Interviewer: What surface does this nanobody cover on its target, bacterial holo-[acyl-carrier-protein] synthase?

Designer: A patch of strands, the loops beside them and a short helix. All structures and shifts in binding here are computed, not measured.

Interviewer: The target sequence is MIHLSIETKKLKDIGKIQKEINDFFTKREQTENQITLAGKLAAKDAFLKGIGIEQPTDFYKKVEIDKMPSGRPFIRILDSNLSQQLSEYKISISISHTKEEAAAICIRYK
The starting nanobody, numbered sequentially rather than by an antibody scheme, is QVQLVESGGGLVQVGGSLRLSCVVSGSTFSDYQIGWYRQAPGKRREMVADIITEDNIYYAGSVKGRFTISRDNAKKTSYLQMNNVKPEDTGVYYCRLQFDGGYWGQGTQVTVSS

Folding the sequences together gives this model.
Amino acid sequence: MIHLSIETKKLKDIGKIQKEINDFFTKREQTENQITLAGKLAAKDAFLKGIGIEQPTDFYKKVEIDKMPSGRPFIRILDSNLSQQLSEYKISISISHTKEEAAAICIRYK
Amino acid sequence: QVQLVESGGGLVQVGGSLRLSCVVSGSTFSDYQIGWYRQAPGKRREMVADIITEDNIYYAGSVKGRFTISRDNAKKTSYLQMNNVKPEDTGVYYCRLQFDGGYWGQGTQVTVSS
Repeated sequence: MIHLSIETKKLKDIGKIQKEINDFFTKREQTENQITLAGKLAAKDAFLKGIGIEQPTDFYKKVEIDKMPSGRPFIRILDSNLSQQLSEYKISISISHTKEEAAAICIRYK
Repeated sequence: QVQLVESGGGLVQVGGSLRLSCVVSGSTFSDYQIGWYRQAPGKRREMVADIITEDNIYYAGSVKGRFTISRDNAKKTSYLQMNNVKPEDTGVYYCRLQFDGGYWGQGTQVTVSS
């Protein structure tokens, strides 16, 4: 079964996200520019929503959005319990941007 | 293409030791989590140990203090040192690289005999 989640973030809201950067991002992620951070947050929201996390605040730093050598984004799961629960799935993400919004898709399948 | 190949499985006596190896090819090994799972007959595959970072290593309660996971980035290899093995450690052991959506090896059989 394929599960799909889509989330967007308005770039006008990135200033608030930047002020709370330690709540949403790992240290490795915090070196990115504002547009990239918006895309990563959209991807984290899509992933967490897709696995049924309704209160994502405690989970944002349990995942990272990283890049393959090709530049394609992927999700790293930094929590062993979560990693074990999802180990039977393949998880793919895609991120895109406009001048106004970042959007991310998360697909989970076996 | 990323491939993982486990080796080092076999027959081991209760209380004995065994060292498993997992060689990764076709990918950058450094900076990605690598872990070991096992599957006993008729049971679900369970995580045994996971290297998240050098300073963040997970062990399942059933193996803590007996098993040690390590990695050698130059050789693109992870090791699982199994000490003081018990009958419940019997199963197929798999390594997993959390790169992209995750990659598995084919598994190596460990059988603990009394």
What happens with isoleucine in place of its Tyr32 in CDR1 and asparagine in place of Tyr58 in CDR2?

Designer: The pair is expected to reduce affinity sharply. In the parent sequence, these tyrosines lie against the target's Phe74 and Ser80, respectively. The variant has no reliable pose, so neither change can be singled out.

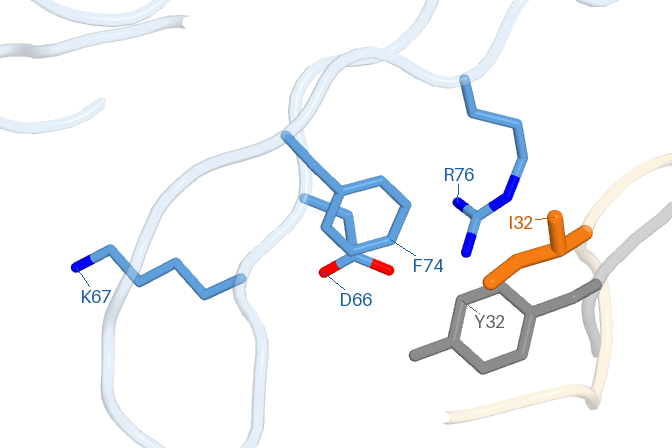
Isoleucine in place of Tyr32, with the old side chain gray, the new one orange, and target Asp66, Lys67, Phe74 and Arg76 blue. In every panel, a dashed line is a polar contact in that particular model; the text counts only contacts that most of the models share.

Interviewer: And aspartate in place of Tyr32, again with asparagine in place of Tyr58?

Designer: That is predicted to be very harmful, with no dependable placement. Burying a charge against the target's Phe74 could be costly, but that is inference.

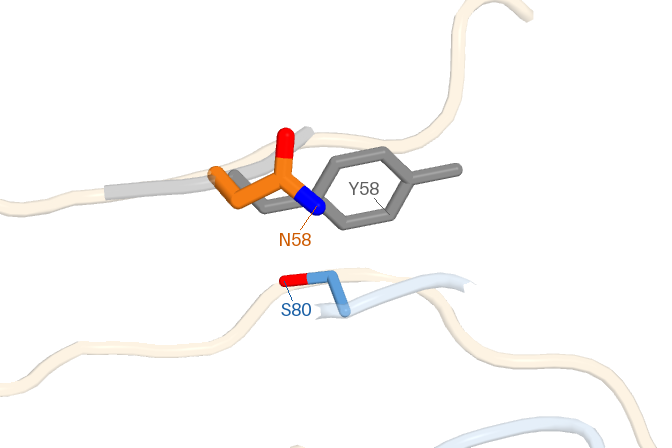
Asparagine in place of Tyr58 near target Ser80, with the variant laid onto the parent's pose.

Interviewer: What about phenylalanine in place of Tyr32 and aspartate in place of Asn56, in CDR2?

Designer: These are predicted to be harmless, though no real gain, so the parent sequence stays. Phenylalanine still meets the target's Phe74, suggesting the tyrosine hydroxyl is dispensable. Position 56 loses a faint touch on target Leu78, while the binder's Gln98 gains a hydrogen bond to Ser83.

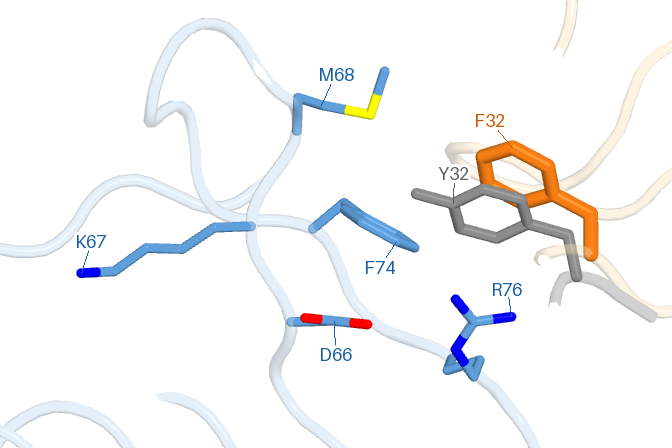
Phenylalanine in place of Tyr32, with target Lys67, Met68, Phe74 and Arg76.

Interviewer: Glycine in place of Asp31 in CDR1, with lysine in place of Tyr58?

Designer: Affinity is expected to fall steeply. The binder's Asp31 bonds to target Arg76 through its backbone. Glycine could do so too, but may loosen the loop, and lysine brings a charge toward target Ser80. No trustworthy pose emerges to check either idea.

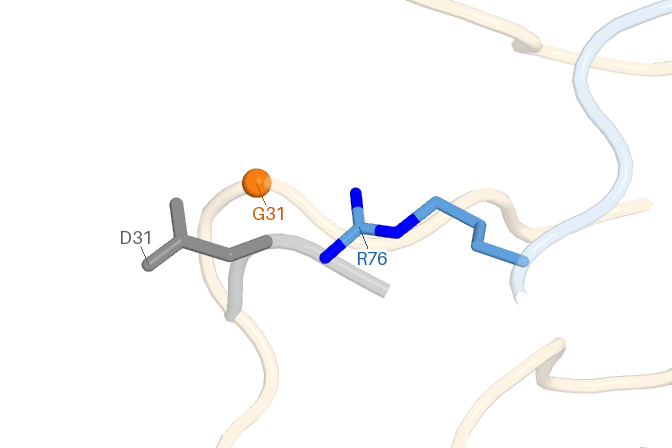
Glycine in place of Asp31, beside target Arg76.

Interviewer: Tyrosine in place of both Asp31 and, in CDR3, Asp100?

Designer: This is predicted to be severely harmful. The binder's Asp100 rests on target Met68 and forms a salt bridge with Arg72, which neutral tyrosine cannot make. The modelled position is uncertain, and either bulky ring might interfere.

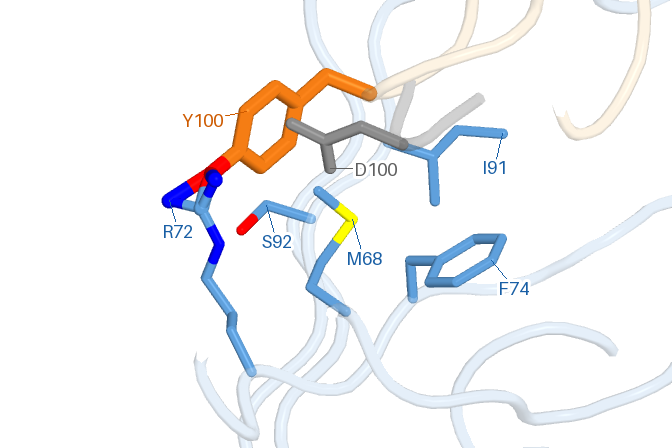
Tyrosine in place of Asp100, with target Met68, Arg72, Phe74 and Ile91.

Interviewer: How about arginine in place of Tyr32 and glutamine in place of Asp50, in CDR2?

Designer: They are expected to reduce affinity greatly, and no clear pose is found. Arginine may be unwelcome on the target's Phe74, close to the positive Lys67 and Arg76. The binder's Asp50 only grazes Ser80 here, but its replacement may matter too.

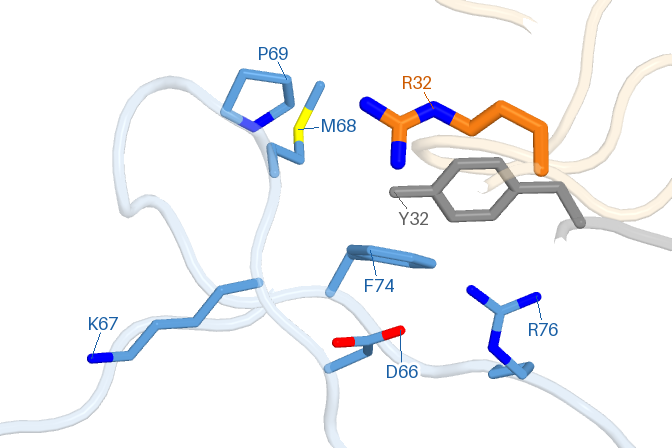
Arginine in place of Tyr32, with target Lys67, Phe74 and Arg76.

Interviewer: Serine in place of Ile52 in CDR2, and alanine in place of Phe99 in CDR3?

Designer: The predicted harm is large. The binder's Ile52 covers target Leu78, and its Phe99 covers Met68. Shrinking both probably removes too much nonpolar contact, although the variant cannot be placed with confidence.

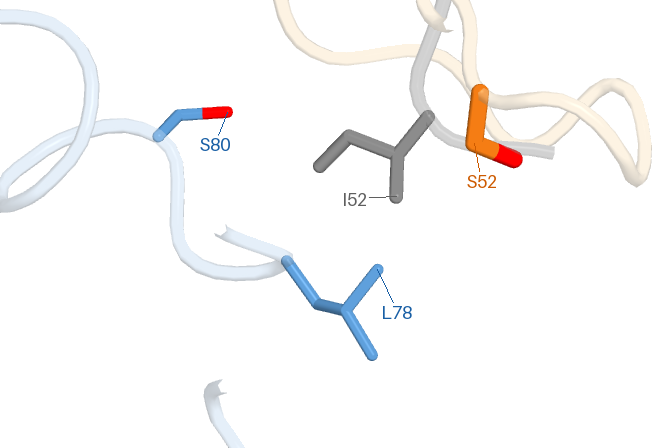
Serine in place of Ile52 near target Leu78 and Ser80, with the variant laid onto the parent's pose.

Interviewer: Alanine in place of Ser27 in CDR1, with asparagine in place of Tyr58?

Designer: This is expected to enhance affinity, and it becomes the parent sequence. Position 27 makes no lasting contact either way, while the smaller, polar asparagine still sits against the target's Ser80. The binder's Ile52 now reaches Ser80 too, and its Arg96 and Gln98 gain hydrogen bonds to target Ser83. Framework Met47 loses its contact with Ser80 and its backbone bond to Gln84. The nanobody may settle differently against the helix, but neither change is isolated.

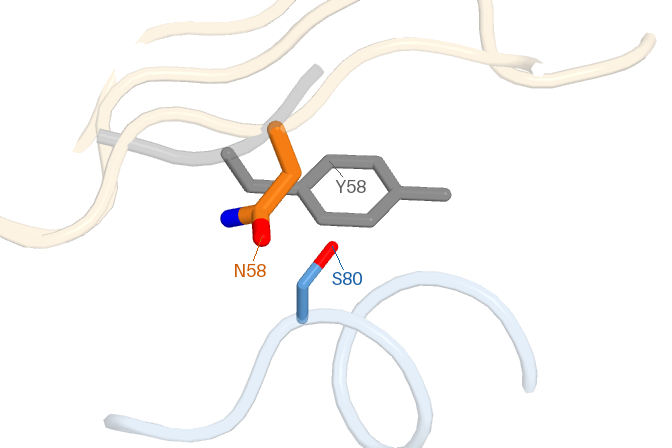
Asparagine in place of Tyr58, beside target Ser80.

Interviewer: From there, tyrosine in place of Asp31 and glutamine in place of Asn58?

Designer: Together they are predicted to be very harmful. Tyrosine keeps the backbone bond to target Arg76 and adds contact with Met68 and Pro69, but the longer glutamine hardly reaches Ser80. The binder's Asp50 loses its hydrogen bond to that serine, and Ile52 loses contact with it too. New contacts with target Gln84 and Lys90 apparently cannot compensate.

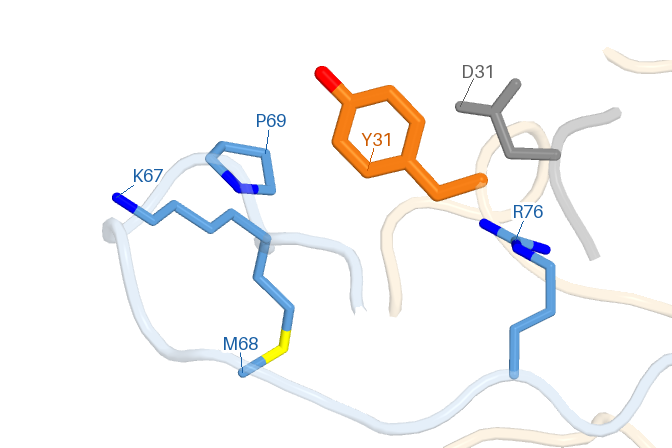
Tyrosine in place of Asp31, with target Met68, Pro69 and Arg76.

Interviewer: Glutamate in place of Asp50, and asparagine in place of Phe99?

Designer: A large drop in affinity is expected. Glutamate retains the bond to target Ser80, while asparagine meets Phe74 instead of Met68, perhaps too polar for that patch. The binder's Tyr32 loses target Phe74, Tyr37 loses Ser87, and Arg45 loses a salt bridge to Glu88, despite gains at target Tyr89 and Lys90.

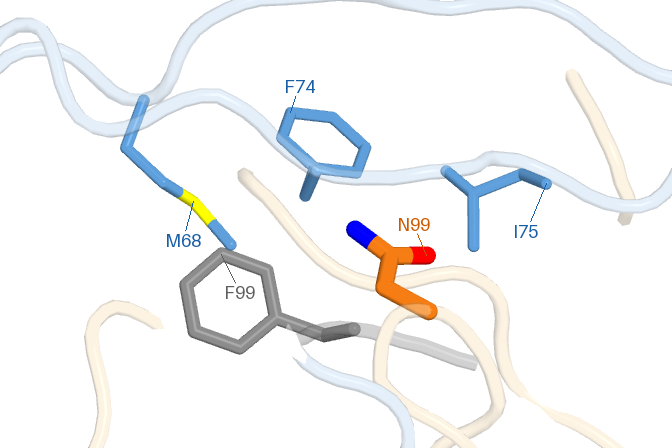
Asparagine in place of Phe99, with target Met68, Phe74 and Ile75.

Interviewer: Phenylalanine in place of Ile52, with lysine in place of Asp100?

Designer: These are predicted to be strongly harmful, leaving no credible pose. Lysine would face the target's Arg72 with a like charge, and the ring may crowd Leu78 and Ser80, where isoleucine fits.

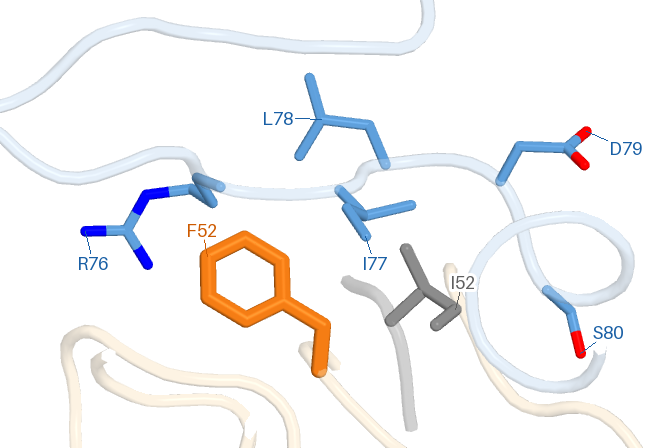
Phenylalanine in place of Ile52 near target Leu78 and Ser80, with the variant laid onto the parent's pose.

Interviewer: Threonine in place of Asp50, and aspartate in place of Tyr103 in CDR3?

Designer: They are expected to reduce affinity markedly. Threonine may be too short to keep aspartate's bond to target Ser80, while the binder's Tyr103 only brushes Lys90. With the pose unresolved, the cause stays open.

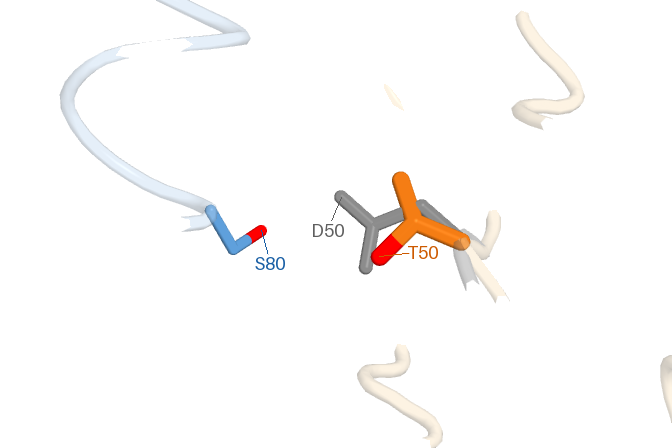
Threonine in place of Asp50 near target Ser80, with the variant laid onto the parent's pose.

Interviewer: And tyrosine in place of Asp50, with arginine in place of Tyr103?

Designer: Again the predicted harm is severe and the placement unreliable. A ring may not fit where aspartate meets the target's Ser80, and arginine could repel its Lys90.

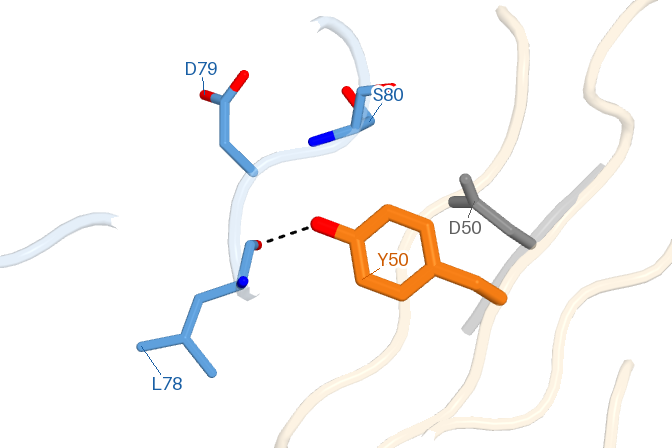
Tyrosine in place of Asp50, with target Leu78, Asp79 and Ser80.

Interviewer: Leucine in place of Phe99, and asparagine in place of Asp100?

Designer: This pair is predicted to be helpful and is carried forward. Leucine keeps a nonpolar contact with target Met68. Asparagine gives up the Arg72 salt bridge, but its backbone pairs with that of target Ile91, while the binder's Gln33 loses its bond to the Ile77 backbone. The smaller leucine may let CDR3 sit closer to the strand.

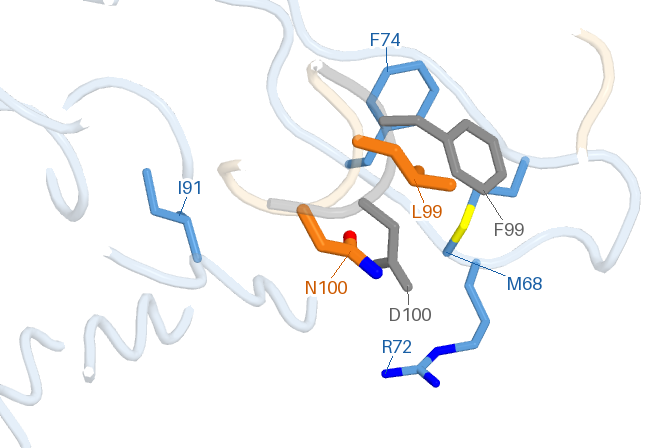
Leucine in place of Phe99 and asparagine in place of Asp100, with target Met68, Arg72, Phe74 and Ile91.

Interviewer: Isoleucine in place of Tyr32, with aspartate back in place of Asn100?

Designer: These are expected to enhance affinity, giving a new parent sequence. Isoleucine stays on the target's Phe74, and aspartate restores the Arg72 salt bridge while keeping the Ile91 backbone bond. The binder's Thr28 gains contact with Met68, its Gln33 bonds to Ser83, and its Asn56 bonds to the Leu78 backbone. Binder Gln33, Ile52 and Leu99 lose contact with Arg76, Ser80 and Met68, respectively.

This sequence differs from the first variant, which fares so poorly, only by Ala27 and Leu99, so the value of a change evidently depends on its surroundings.

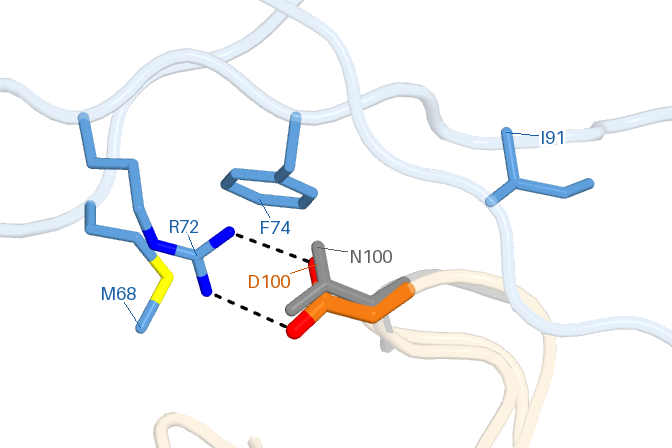
Aspartate in place of Asn100, with target Met68, Arg72, Phe74 and Ile91.

Interviewer: Within CDR3, glutamine in place of Arg96 and leucine in place of Gln98?

Designer: That is predicted to be very harmful, with no convincing pose. The binder's Arg96 bonds to the side chain and backbone of target Ser83 and leans on Ser87, while Gln98 bonds to the Ile77 backbone. Glutamine may lack arginine's reach, and leucine's side chain cannot form hydrogen bonds.

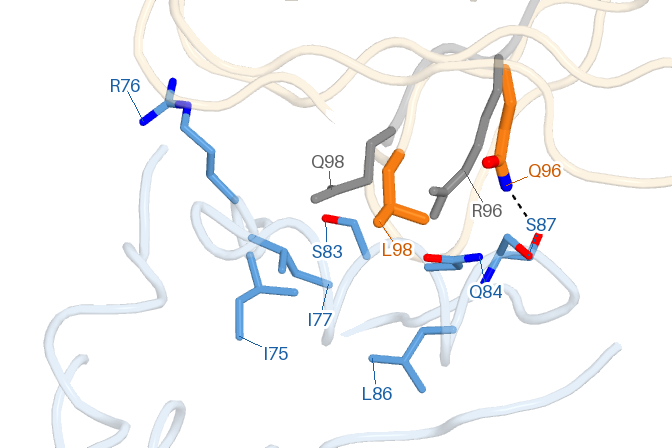
Glutamine in place of Arg96 and leucine in place of Gln98, with target Ile77, Ser83 and Ser87.

Interviewer: Asparagine in place of Thr28 in CDR1, and threonine in place of Ile52?

Designer: These are expected to reduce affinity, though less drastically. Asparagine touches target Pro69 as well as Met68, and the binder's Leu99 regains Met68. Threonine, however, leaves target Leu78 and only skims Arg76, and that lost nonpolar contact may outweigh the gains.

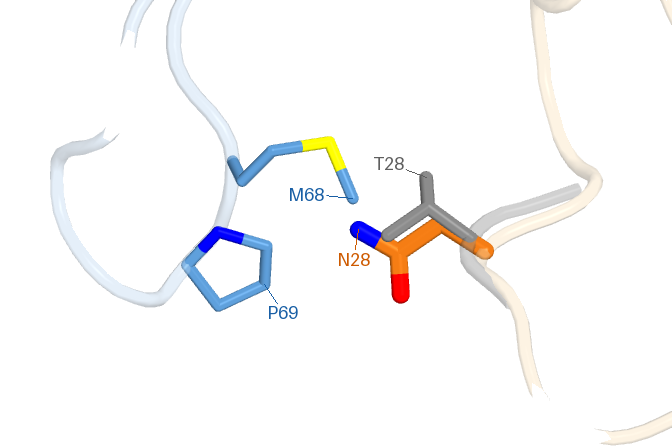
Asparagine in place of Thr28, with target Met68 and Pro69.

Interviewer: Which design comes out best overall?

Designer: The one with alanine in place of Ser27, isoleucine in place of Tyr32, asparagine in place of Tyr58 and leucine in place of Phe99. Its modelled interface is confident, and its predicted affinity is far above that of the start.

Its sequence is QVQLVESGGGLVQVGGSLRLSCVVSGATFSDIQIGWYRQAPGKRREMVADIITEDNINYAGSVKGRFTISRDNAKKTSYLQMNNVKPEDTGVYYCRLQLDGGYWGQGTQVTVSS

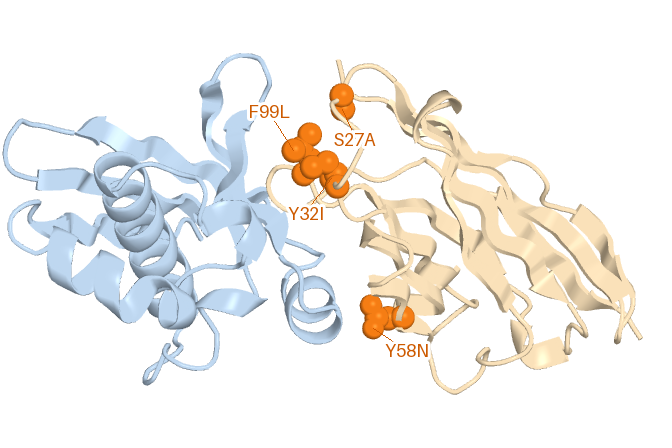
The whole final complex, with the target pale blue, the binder pale orange, and side chains that differ from the start as orange spheres.

Interviewer: What does this target want from a binder?

Designer: The predictions favor nonpolar side chains at binder positions 32 and 99 against target Phe74, and isoleucine at 52 against Leu78. They favor acids at 31 and 100, pairing with target Arg28 and Arg72, alongside backbone bonds to Arg76, Lys90 and Ile91.

Toward the helix, they favor a polar network: the binder's Asp50 and Asn58 at Ser80, its Gln33 and Arg96 at Ser83, and its Gln98 at the Ile77 backbone. Framework Tyr37 and Trp104 cover target Ser87.

They disfavor variants with a charge at binder position 32, lysine at 100, small or polar residues at 52 and 99, or replacements for Asp31, Asp50 or the Arg96 and Gln98 pair. Because every variant carries two changes, these preferences remain inferences.